Interviewer: What surface of the target does the binder cover?

Designer: A mostly helical face of a KEOPS complex Pcc1-like subunit from Euryarchaeota, along with an adjoining loop. All structures and outcomes here are computed, so every statement about binding is a prediction rather than a measurement.

Interviewer: The target sequence is: MIKMDRKIKLKIYTPNKDIVYKALKMEIDSAPYKKTSTIFENNEDFLYLQISSKDLSALRGTFNSYMNWLKVIMENLDE

The starting antibody Fv is: VH: QVQLQESGPGLVAPSQSLSITCTVSGFSLDDSSVNWVRQPPGKGLEWLGMIIIYDIKAYNSALKSRLSISKDNSKSQVFLKMNSLHTDDTARYYCARRGGDRTDYWGQGTTLTVSS VL: DIVLTQSPASLSASVGETVTITCRASGNLNGLLAWYQQKQGKSPQLLVYSFDDLEDGVPSRFSGSGSGTQYSLKINSLQPEDFGSYYCQHEFPPPWTFGGGTKLEIK

This is the structural model for those sequences.
Amino acid sequence: MIKMDRKIKLKIYTPNKDIVYKALKMEIDSAPYKKTSTIFENNEDFLYLQISSKDLSALRGTFNSYMNWLKVIMENLDE
Amino acid sequence: QVQLQESGPGLVAPSQSLSITCTVSGFSLDDSSVNWVRQPPGKGLEWLGMIIIYDIKAYNSALKSRLSISKDNSKSQVFLKMNSLHTDDTARYYCARRGGDRTDYWGQGTTLTVSS
Amino acid sequence: DIVLTQSPASLSASVGETVTITCRASGNLNGLLAWYQQKQGKSPQLLVYSFDDLEDGVPSRFSGSGSGTQYSLKINSLQPEDFGSYYCQHEFPPPWTFGGGTKLEIK
Repeated sequence: MIKMDRKIKLKIYTPNKDIVYKALKMEIDSAPYKKTSTIFENNEDFLYLQISSKDLSALRGTFNSYMNWLKVIMENLDE
Repeated sequence: QVQLQESGPGLVAPSQSLSITCTVSGFSLDDSSVNWVRQPPGKGLEWLGMIIIYDIKAYNSALKSRLSISKDNSKSQVFLKMNSLHTDDTARYYCARRGGDRTDYWGQGTTLTVSS
Repeated sequence: DIVLTQSPASLSASVGETVTITCRASGNLNGLLAWYQQKQGKSPQLLVYSFDDLEDGVPSRFSGSGSGTQYSLKINSLQPEDFGSYYCQHEFPPPWTFGGGTKLEIK
């Protein structure tokens, strides 16, 4: 039985789109997540983030890590 | 190749402020983050904070009100400031590079003694 | 903040023995944990990152394992140069914390 990838897809709207993109991209590109794949794109109106995995625990863990990095980055940039 | 060197005052009186400089070489502060870690004599390691690109910072929750981290990319330097020093702040202070997902290079550390 | 509880706090062993040091996290780390060695009077050195990846130049007698909230560092066939202190650190996004350390003494 072929197991389908589970996906989380996000659009991130921020007034600091370029800064958030570059800072989070550094962490995504260096991430050691062995069971997940990530797409992260700087679109005209939003940042697009997609996380895929056949392993639900790995998908959740990677999502939580990126949300915590976003929290750190955005708190430094927002009042 | 990659090197970090801490320099600081050595001895400081209580209630005063600490300023330690980390001078780096072999990498760009635009490409890597720098962590500050301290170690009191005979005790364990304590993470103090970090700085990444665009001066994005994070701090140890218990020490946050007393800490300030900054950098000067043109001088390849990162700065740690700590206010309202106590004798408990006596420690060896390290800066360390975080390259990618791991902290792979450490300075030698510099000792701070807080004593009257 | 994630709390790391490291055990044992100290450990004595003979050359040639195998030892295991554990690190328990207050939250799921999803494998984002590192181990450091610190010899007396020296800076910490990275041994293991991402729970089970050995840093370049680290002897293969060192190995990391674990998942979720429970992680271990194993040292096979202890050598005299292995004594010192060992620390775990989580690699989950900041704020970061270290375990309390394990002092390994050779009998």

Where does it sit?

Designer: Numbering runs sequentially along each chain, and residues without a VH or VL label are the target's. CDR-H2 lies against Ile19, Lys22, Ala23, Met26, Ile73 and Asn76, while VH Arg98 forms a salt bridge with Glu27. CDR-L1 and CDR-L2 cover the loop from Pro32 to Lys34, and CDR-L3 meets the helix around Trp69.

Interviewer: What happens with VL Asn30→Gly/Pro93→Leu?

Designer: Predicted affinity decreases. Without a side chain, VL Gly30 only grazes Gly61. In CDR-L3, the leucine keeps the proline's contact with Asn68 but gives up Ser65 and Trp69. VL Leu32 also leaves Pro32 and Tyr33, suggesting a looser light chain fit. The starting design remains the current lead.

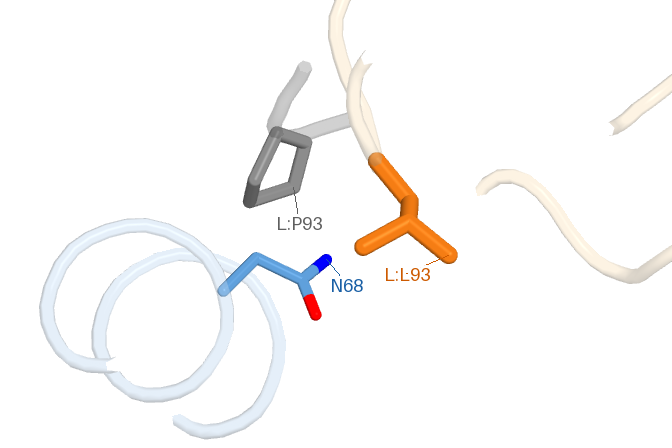
VL Pro93→Leu beside target Asn68, with the old binder laid onto the new pose, the old side chain gray, the new one orange and target residues blue. In every panel, a dashed line is a polar contact in that particular model; a bond that most other predictions lack is treated as absent in the text.

Interviewer: And VH Ile56→Val with VL Leu32→Phe/Asp52→Ala?

Designer: This also decreases predicted affinity. The valine still reaches Ile73 and Asn76, and the phenylalanine trades Tyr33 for Ala31. Alanine cannot keep the CDR-L2 salt bridge to Lys34, and VH Met50 and VL Trp96 both leave Trp69. Either loss could matter.

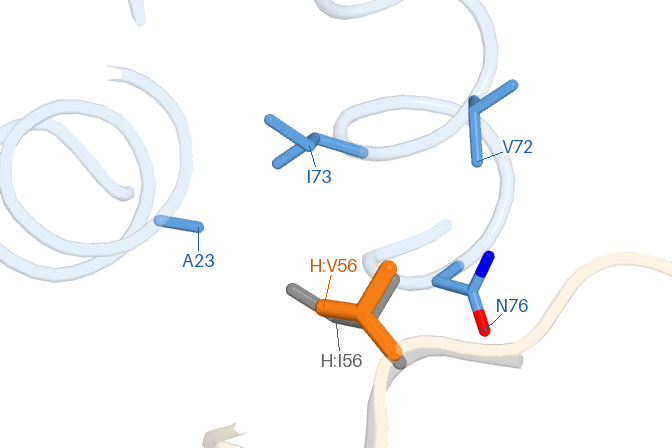
VH Ile56→Val with target Ala23, Val72, Ile73 and Asn76.

Interviewer: How about VH Ile56→Gln/Asp101→Val with VL Asn30→Met?

Designer: Predicted affinity decreases. The methionine adds contact with Ala58, but the glutamine loses Asn76 and the valine loses Pro32. The backbone hydrogen bond from VH Lys57 to Asn76 disappears too, as does the salt bridge between VL Asp53 and Lys34.

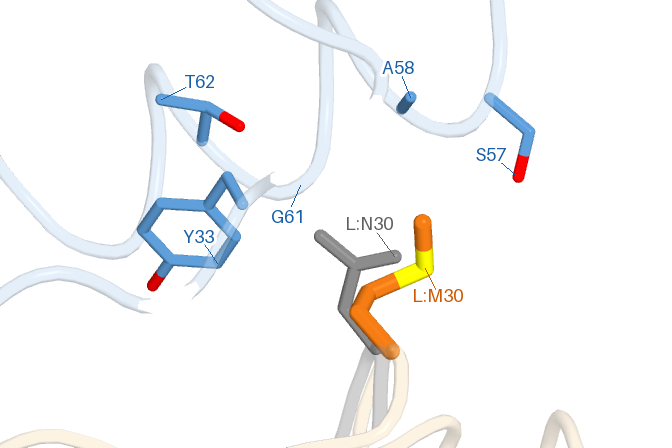
VL Asn30→Met with target Tyr33, Ala58, Gly61 and Thr62.

Interviewer: What of VH Ser32→Asp/Asp55→Ser with VL Phe92→Tyr?

Designer: Predicted affinity increases, and this becomes the current lead. VL Phe92 rests against Asn64 and Ser65; tyrosine keeps an aromatic ring on Ser65 and adds a hydrogen bond to its backbone. VH position 32 has no steady contact either way, and VH position 55 only brushes Asn76. The new bond is a plausible cause, though the changes arrive together.

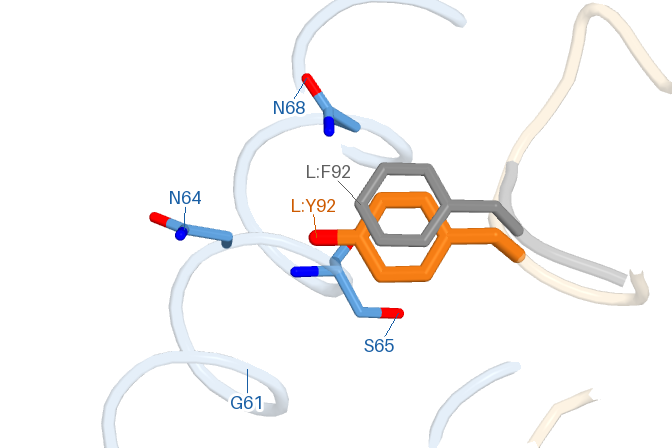
VL Phe92→Tyr with target Gly61, Asn64, Ser65 and Asn68.

Interviewer: What does VH Thr103→Leu with VL Leu32→Ala do?

Designer: It brings a large increase in predicted affinity and becomes the current lead. Neither residue at VH position 103 makes steady target contact, and the CDR-L1 alanine merely skims Pro32 and Tyr33, where leucine sat snugly. However, VL Tyr92 now hydrogen-bonds to the Glu27 backbone, and VL Asn28 to Ser57. Trimming the leucine may make room for the tyrosine, but an indirect contribution from CDR-H3 is also possible.

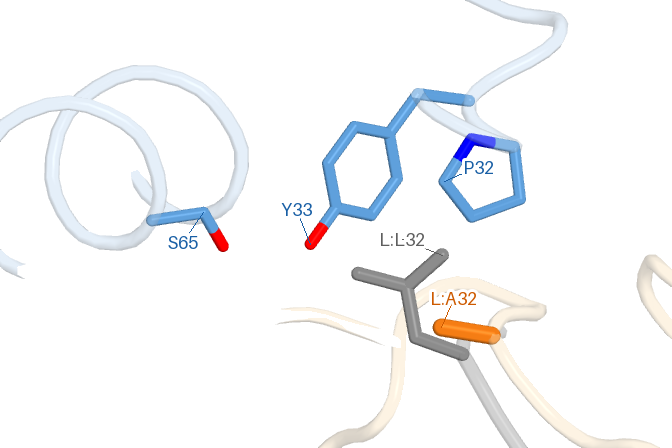
VL Leu32→Ala with target Pro32, Tyr33 and Ser65.

Interviewer: And VH Ile53→Val with VL Asn30→Val/Tyr92→Phe?

Designer: Predicted affinity is about the same, so the current lead stays. VH Val53 keeps Ala23 and Met26 but loses Lys22. The phenylalanine lacks the tyrosine's hydrogen bonds to Glu27 and Trp69 and settles against Tyr33, Gly61, Asn64 and Ser65. VL Val30 extends its reach from Tyr33 to Ala58 and Gly61, perhaps compensating.

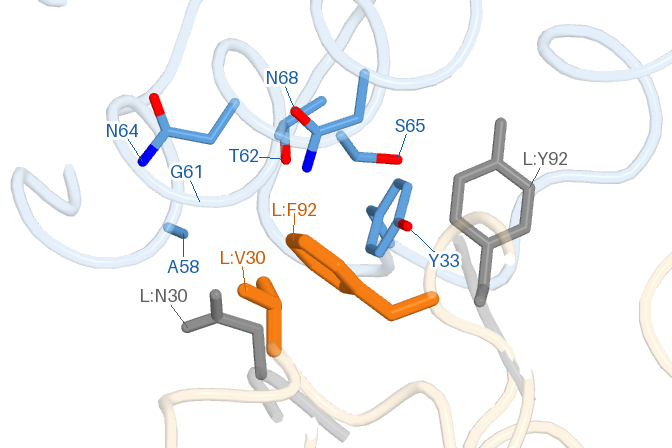
VL Asn30→Val/Tyr92→Phe with target Tyr33, Ala58, Gly61, Asn64 and Ser65.

Interviewer: What about VH Gly100→Thr with VL Ser50→Asp?

Designer: Predicted affinity decreases, although both new side chains make fuller contact, threonine with Ser30 and aspartate with Pro32. VH Asp101 leaves Pro32, VL Asn28 loses Ser57, and VL Tyr92 switches its backbone partner from Glu27 to Gly61 and Ser65. Setting a charge against a nonpolar proline ring may be costly.

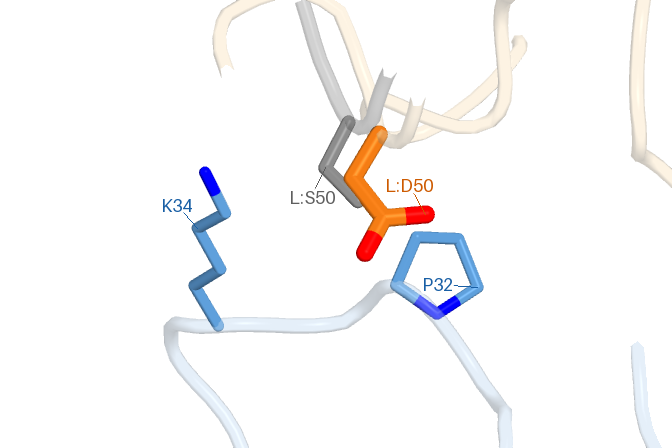
VL Ser50→Asp with target Pro32 and Lys34.

Interviewer: How does VL Phe51→Gln/Asp52→Trp/Pro94→Trp fare?

Designer: Predicted affinity decreases sharply. The glutamine abandons the phenylalanine's contact with Lys34, and VL Trp52 touches that lysine without the aspartate's complementary charge. VL Trp94 meets Val72 instead of Trp69, while VL Tyr92 loses its hydrogen bond to Trp69. The loop and the helix both seem less well held.

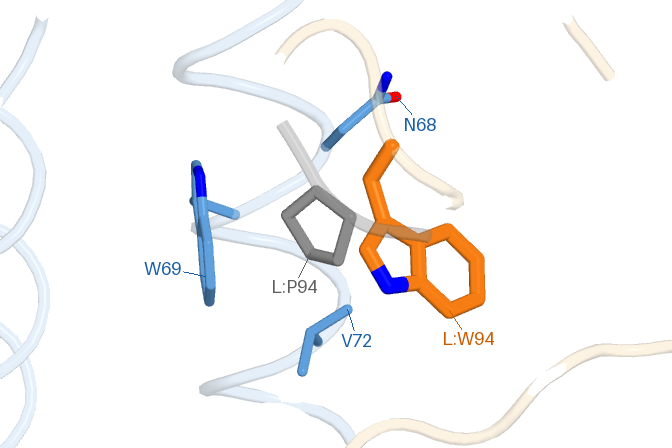
VL Pro94→Trp with target Asn68, Trp69 and Val72.

Interviewer: And VH Ile52→Pro/Arg98→Lys with VL Asn30→Gly?

Designer: The decrease in predicted affinity is large, and no reliable binding arrangement emerges. In the current lead, VH Arg98 pairs with Glu27 and lies against Trp69, VH Ile52 lightly touches both, and VL Asn30 meets Tyr33. Lysine lacks arginine's flat guanidinium group and proline could distort CDR-H2, but these explanations are conjecture.

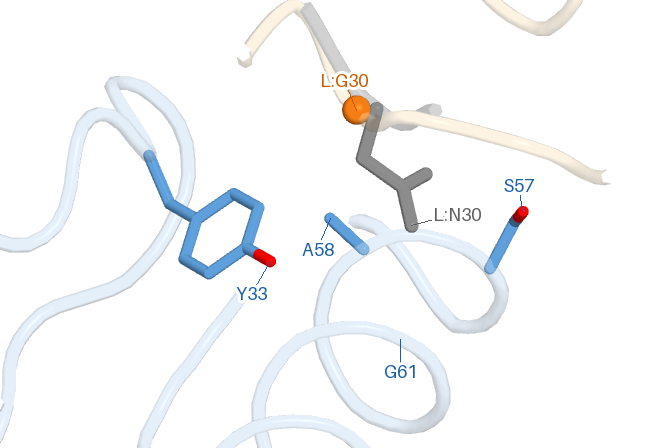
VL Asn30→Gly, laid onto the earlier design's pose, with target Tyr33, Ser57, Ala58 and Gly61.

Interviewer: What comes of VH Asp101→Asn with VL Pro94→Ile?

Designer: Predicted affinity is essentially unchanged, and the current lead stays. Isoleucine keeps Trp69, adds Val72 and hydrogen-bonds through its backbone to Asn68; unlike proline, it has an amide hydrogen to offer. Against that, the asparagine's contact with Pro32 is faint, VL Asn28 loses Ser57, and VL Tyr92 leaves Glu27.

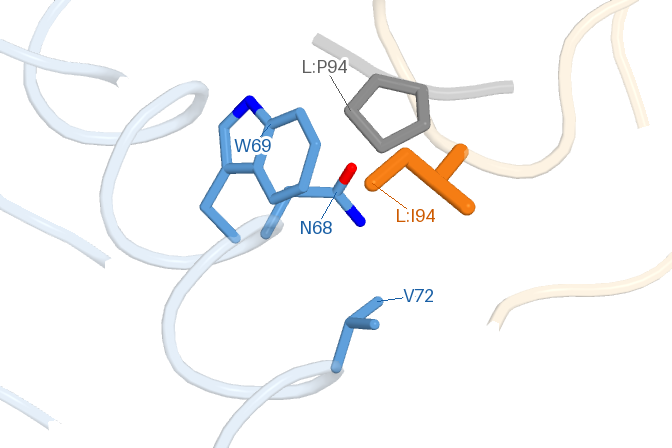
VL Pro94→Ile with target Asn68, Trp69 and Val72.

Interviewer: And VH Asp101→Asn with VL Pro93→Val/Pro94→Ile?

Designer: Predicted affinity increases, making this the current lead. Only VL Val93 separates it from the previous design, so that change makes the difference in this setting. The valine keeps Asn68 and loses Ser65, so its benefit is probably indirect, perhaps letting CDR-L3 settle differently. VL Ile94 keeps its new contacts, and hydrogen bonds now join VH Asn101 to the Ser30 backbone, VL Asn30 to Thr62, and VL Tyr92 to the Gly61 backbone instead of Glu27.

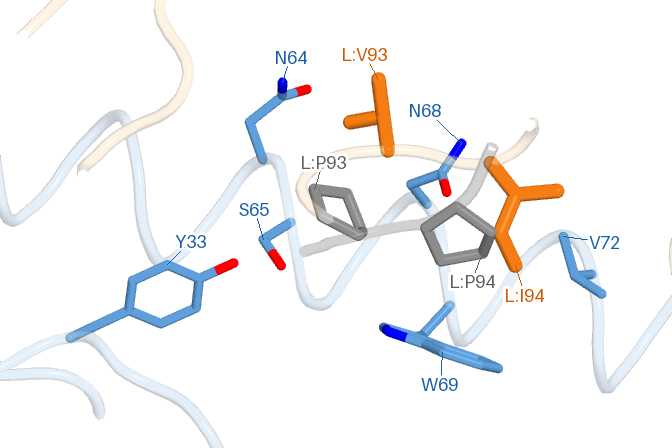
VL Pro93→Val/Pro94→Ile with target Ser65, Asn68, Trp69 and Val72.

Interviewer: What follows from VL Asp53→Leu/Tyr92→Arg?

Designer: A decrease in predicted affinity. Leucine forfeits the salt bridge to Lys34 and finds no steady replacement. Arginine retains much of the tyrosine's role around Tyr33, Gly61 and Ser65, but not its hydrogen bond to Asn64. Nearby, VL Asn30 loses Gly61 and Thr62.

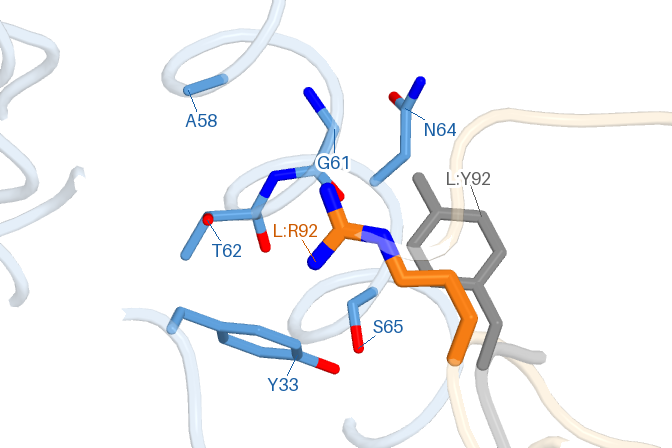
VL Tyr92→Arg with target Tyr33, Gly61, Asn64 and Ser65.

Interviewer: How about VH Asp30→Ser with VL Ser50→Phe/Ile94→Trp?

Designer: Predicted affinity decreases. The serine loses only a glancing contact with Met26. The phenylalanine spreads from Pro32 to Tyr33 and Lys34, and the tryptophan keeps the isoleucine's partners while leaning on Asn68. These contacts don't explain the result.

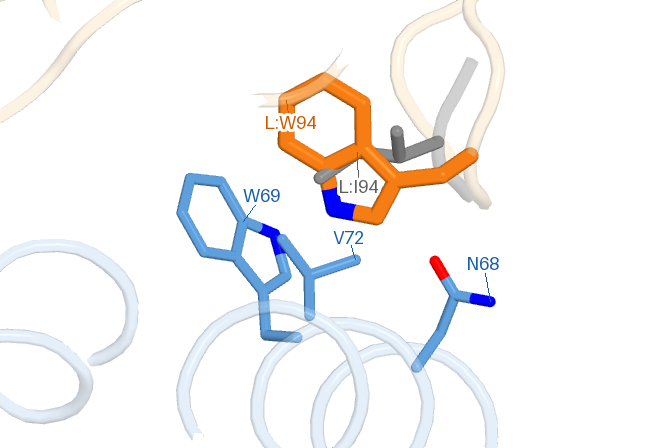
VL Ile94→Trp with target Asn68, Trp69 and Val72.

Interviewer: And VL Asn30→Gln/Gly31→Ala/Ile94→Glu?

Designer: Here predicted affinity decreases. The longer glutamine misses the hydrogen bond to Thr62, while alanine, like glycine, hardly reaches Pro32. Glutamate gains a salt bridge to Lys71 but surrenders Trp69 and the Asn68 hydrogen bond, apparently a poor exchange. VH Asn101 also loses its bond to Ser30.

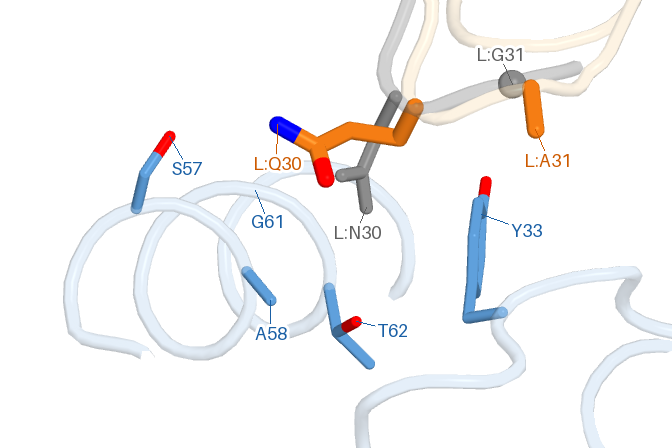
VL Asn30→Gln/Gly31→Ala with target Tyr33, Gly61 and Thr62.

Interviewer: What about VH Tyr54→Lys/Asn101→Asp with VL Tyr92→Leu?

Designer: Predicted affinity decreases. Where the CDR-H2 tyrosine lies against Ile19 and Lys22, lysine keeps Ile19 but puts a positive charge near Lys22, probably causing repulsion. Aspartate exchanges the Ser30 hydrogen bond for contact with Pro32. Leucine still meets Tyr33 but loses the bonds to Gly61 and Asn64.

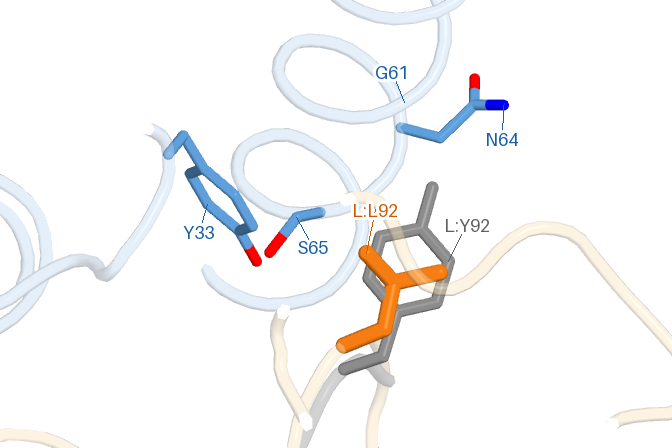
VL Tyr92→Leu with target Tyr33, Gly61, Asn64 and Ser65.

Interviewer: And VH Asp31→Asn/Ile56→His with VL Tyr92→Phe?

Designer: Predicted affinity decreases greatly. VH position 31 still just brushes Met26, and histidine keeps Ile73 and Asn76, though its polar ring may suit Ile73 less well. Phenylalanine preserves the ring contacts but drops the hydrogen bonds to Gly61 and Asn64. An earlier design tolerates that change in different surroundings, so it cannot simply take the blame.

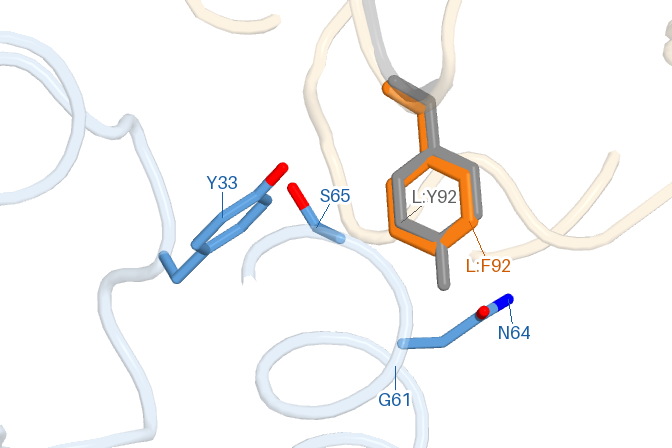
VL Tyr92→Phe with target Tyr33, Gly61, Asn64 and Ser65.

Interviewer: What happens with VH Ile56→Pro/Ala58→Met and VL Tyr92→His?

Designer: Predicted affinity decreases steeply, with no dependable placement of the binder. Proline might bend CDR-H2 where isoleucine meets Ile73 and Asn76, methionine might crowd Val72 where alanine just reaches it, and histidine may be too short for the tyrosine's bonds. None can be singled out.

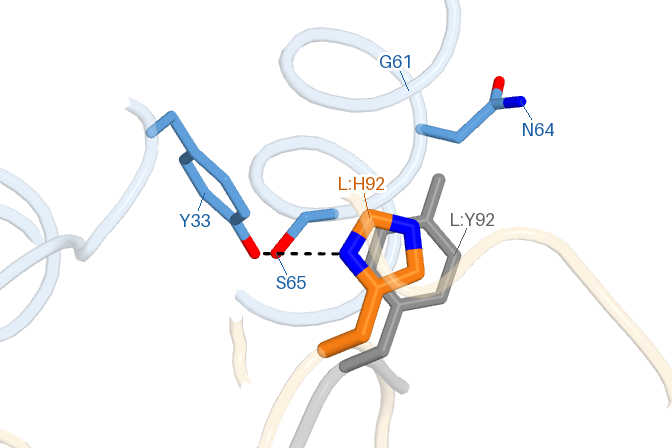
VL Tyr92→His with target Tyr33, Gly61, Asn64 and Ser65.

Interviewer: Which design is best overall?

Designer: The current lead, carrying VH Ser32→Asp/Asp55→Ser/Asp101→Asn/Thr103→Leu and VL Leu32→Ala/Phe92→Tyr/Pro93→Val/Pro94→Ile. Its predicted affinity is far above the starting design's, and its interface is modelled with confidence.

Its sequence is: VH: QVQLQESGPGLVAPSQSLSITCTVSGFSLDDDSVNWVRQPPGKGLEWLGMIIIYSIKAYNSALKSRLSISKDNSKSQVFLKMNSLHTDDTARYYCARRGGNRLDYWGQGTTLTVSS VL: DIVLTQSPASLSASVGETVTITCRASGNLNGALAWYQQKQGKSPQLLVYSFDDLEDGVPSRFSGSGSGTQYSLKINSLQPEDFGSYYCQHEYVIPWTFGGGTKLEIK

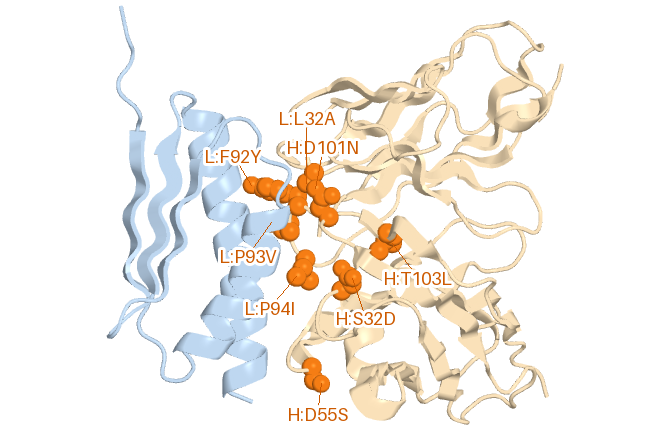
The whole final complex, with the target pale blue, the binder pale orange and side chains that differ from the start as orange spheres.

Interviewer: What does this target want from a binder?

Designer: The predictions favor nonpolar cover on its helices: VH Met50 and VL Trp96 on Trp69, VL Ile94 across Trp69 and Val72, VH Ile53 and VH Tyr54 around Lys22, and VH Ile56 on Ile73. They favor complementary charges, with VH Arg98 at Glu27 and VL Asp52 and VL Asp53 at Lys34.

Hydrogen bonds complete the modelled fit, from VL Tyr92 around Gly61, Asn64 and Ser65, VL Asn30 to Thr62, VH Asn101 to Ser30, and the backbones of VH Lys57 and VL Ile94 to Asn76 and Asn68. Small residues at VL positions 32 and 50 appear to suit the target's loop, and valine is favored at VL position 93 beside VL Ile94.

The predictions disfavor designs that remove the Lys34 salt bridges, put positive charge near Lys22, introduce proline into CDR-H2, or place tryptophan or glutamate at VL position 94. Those changes all come in combinations, so each warning is an inference.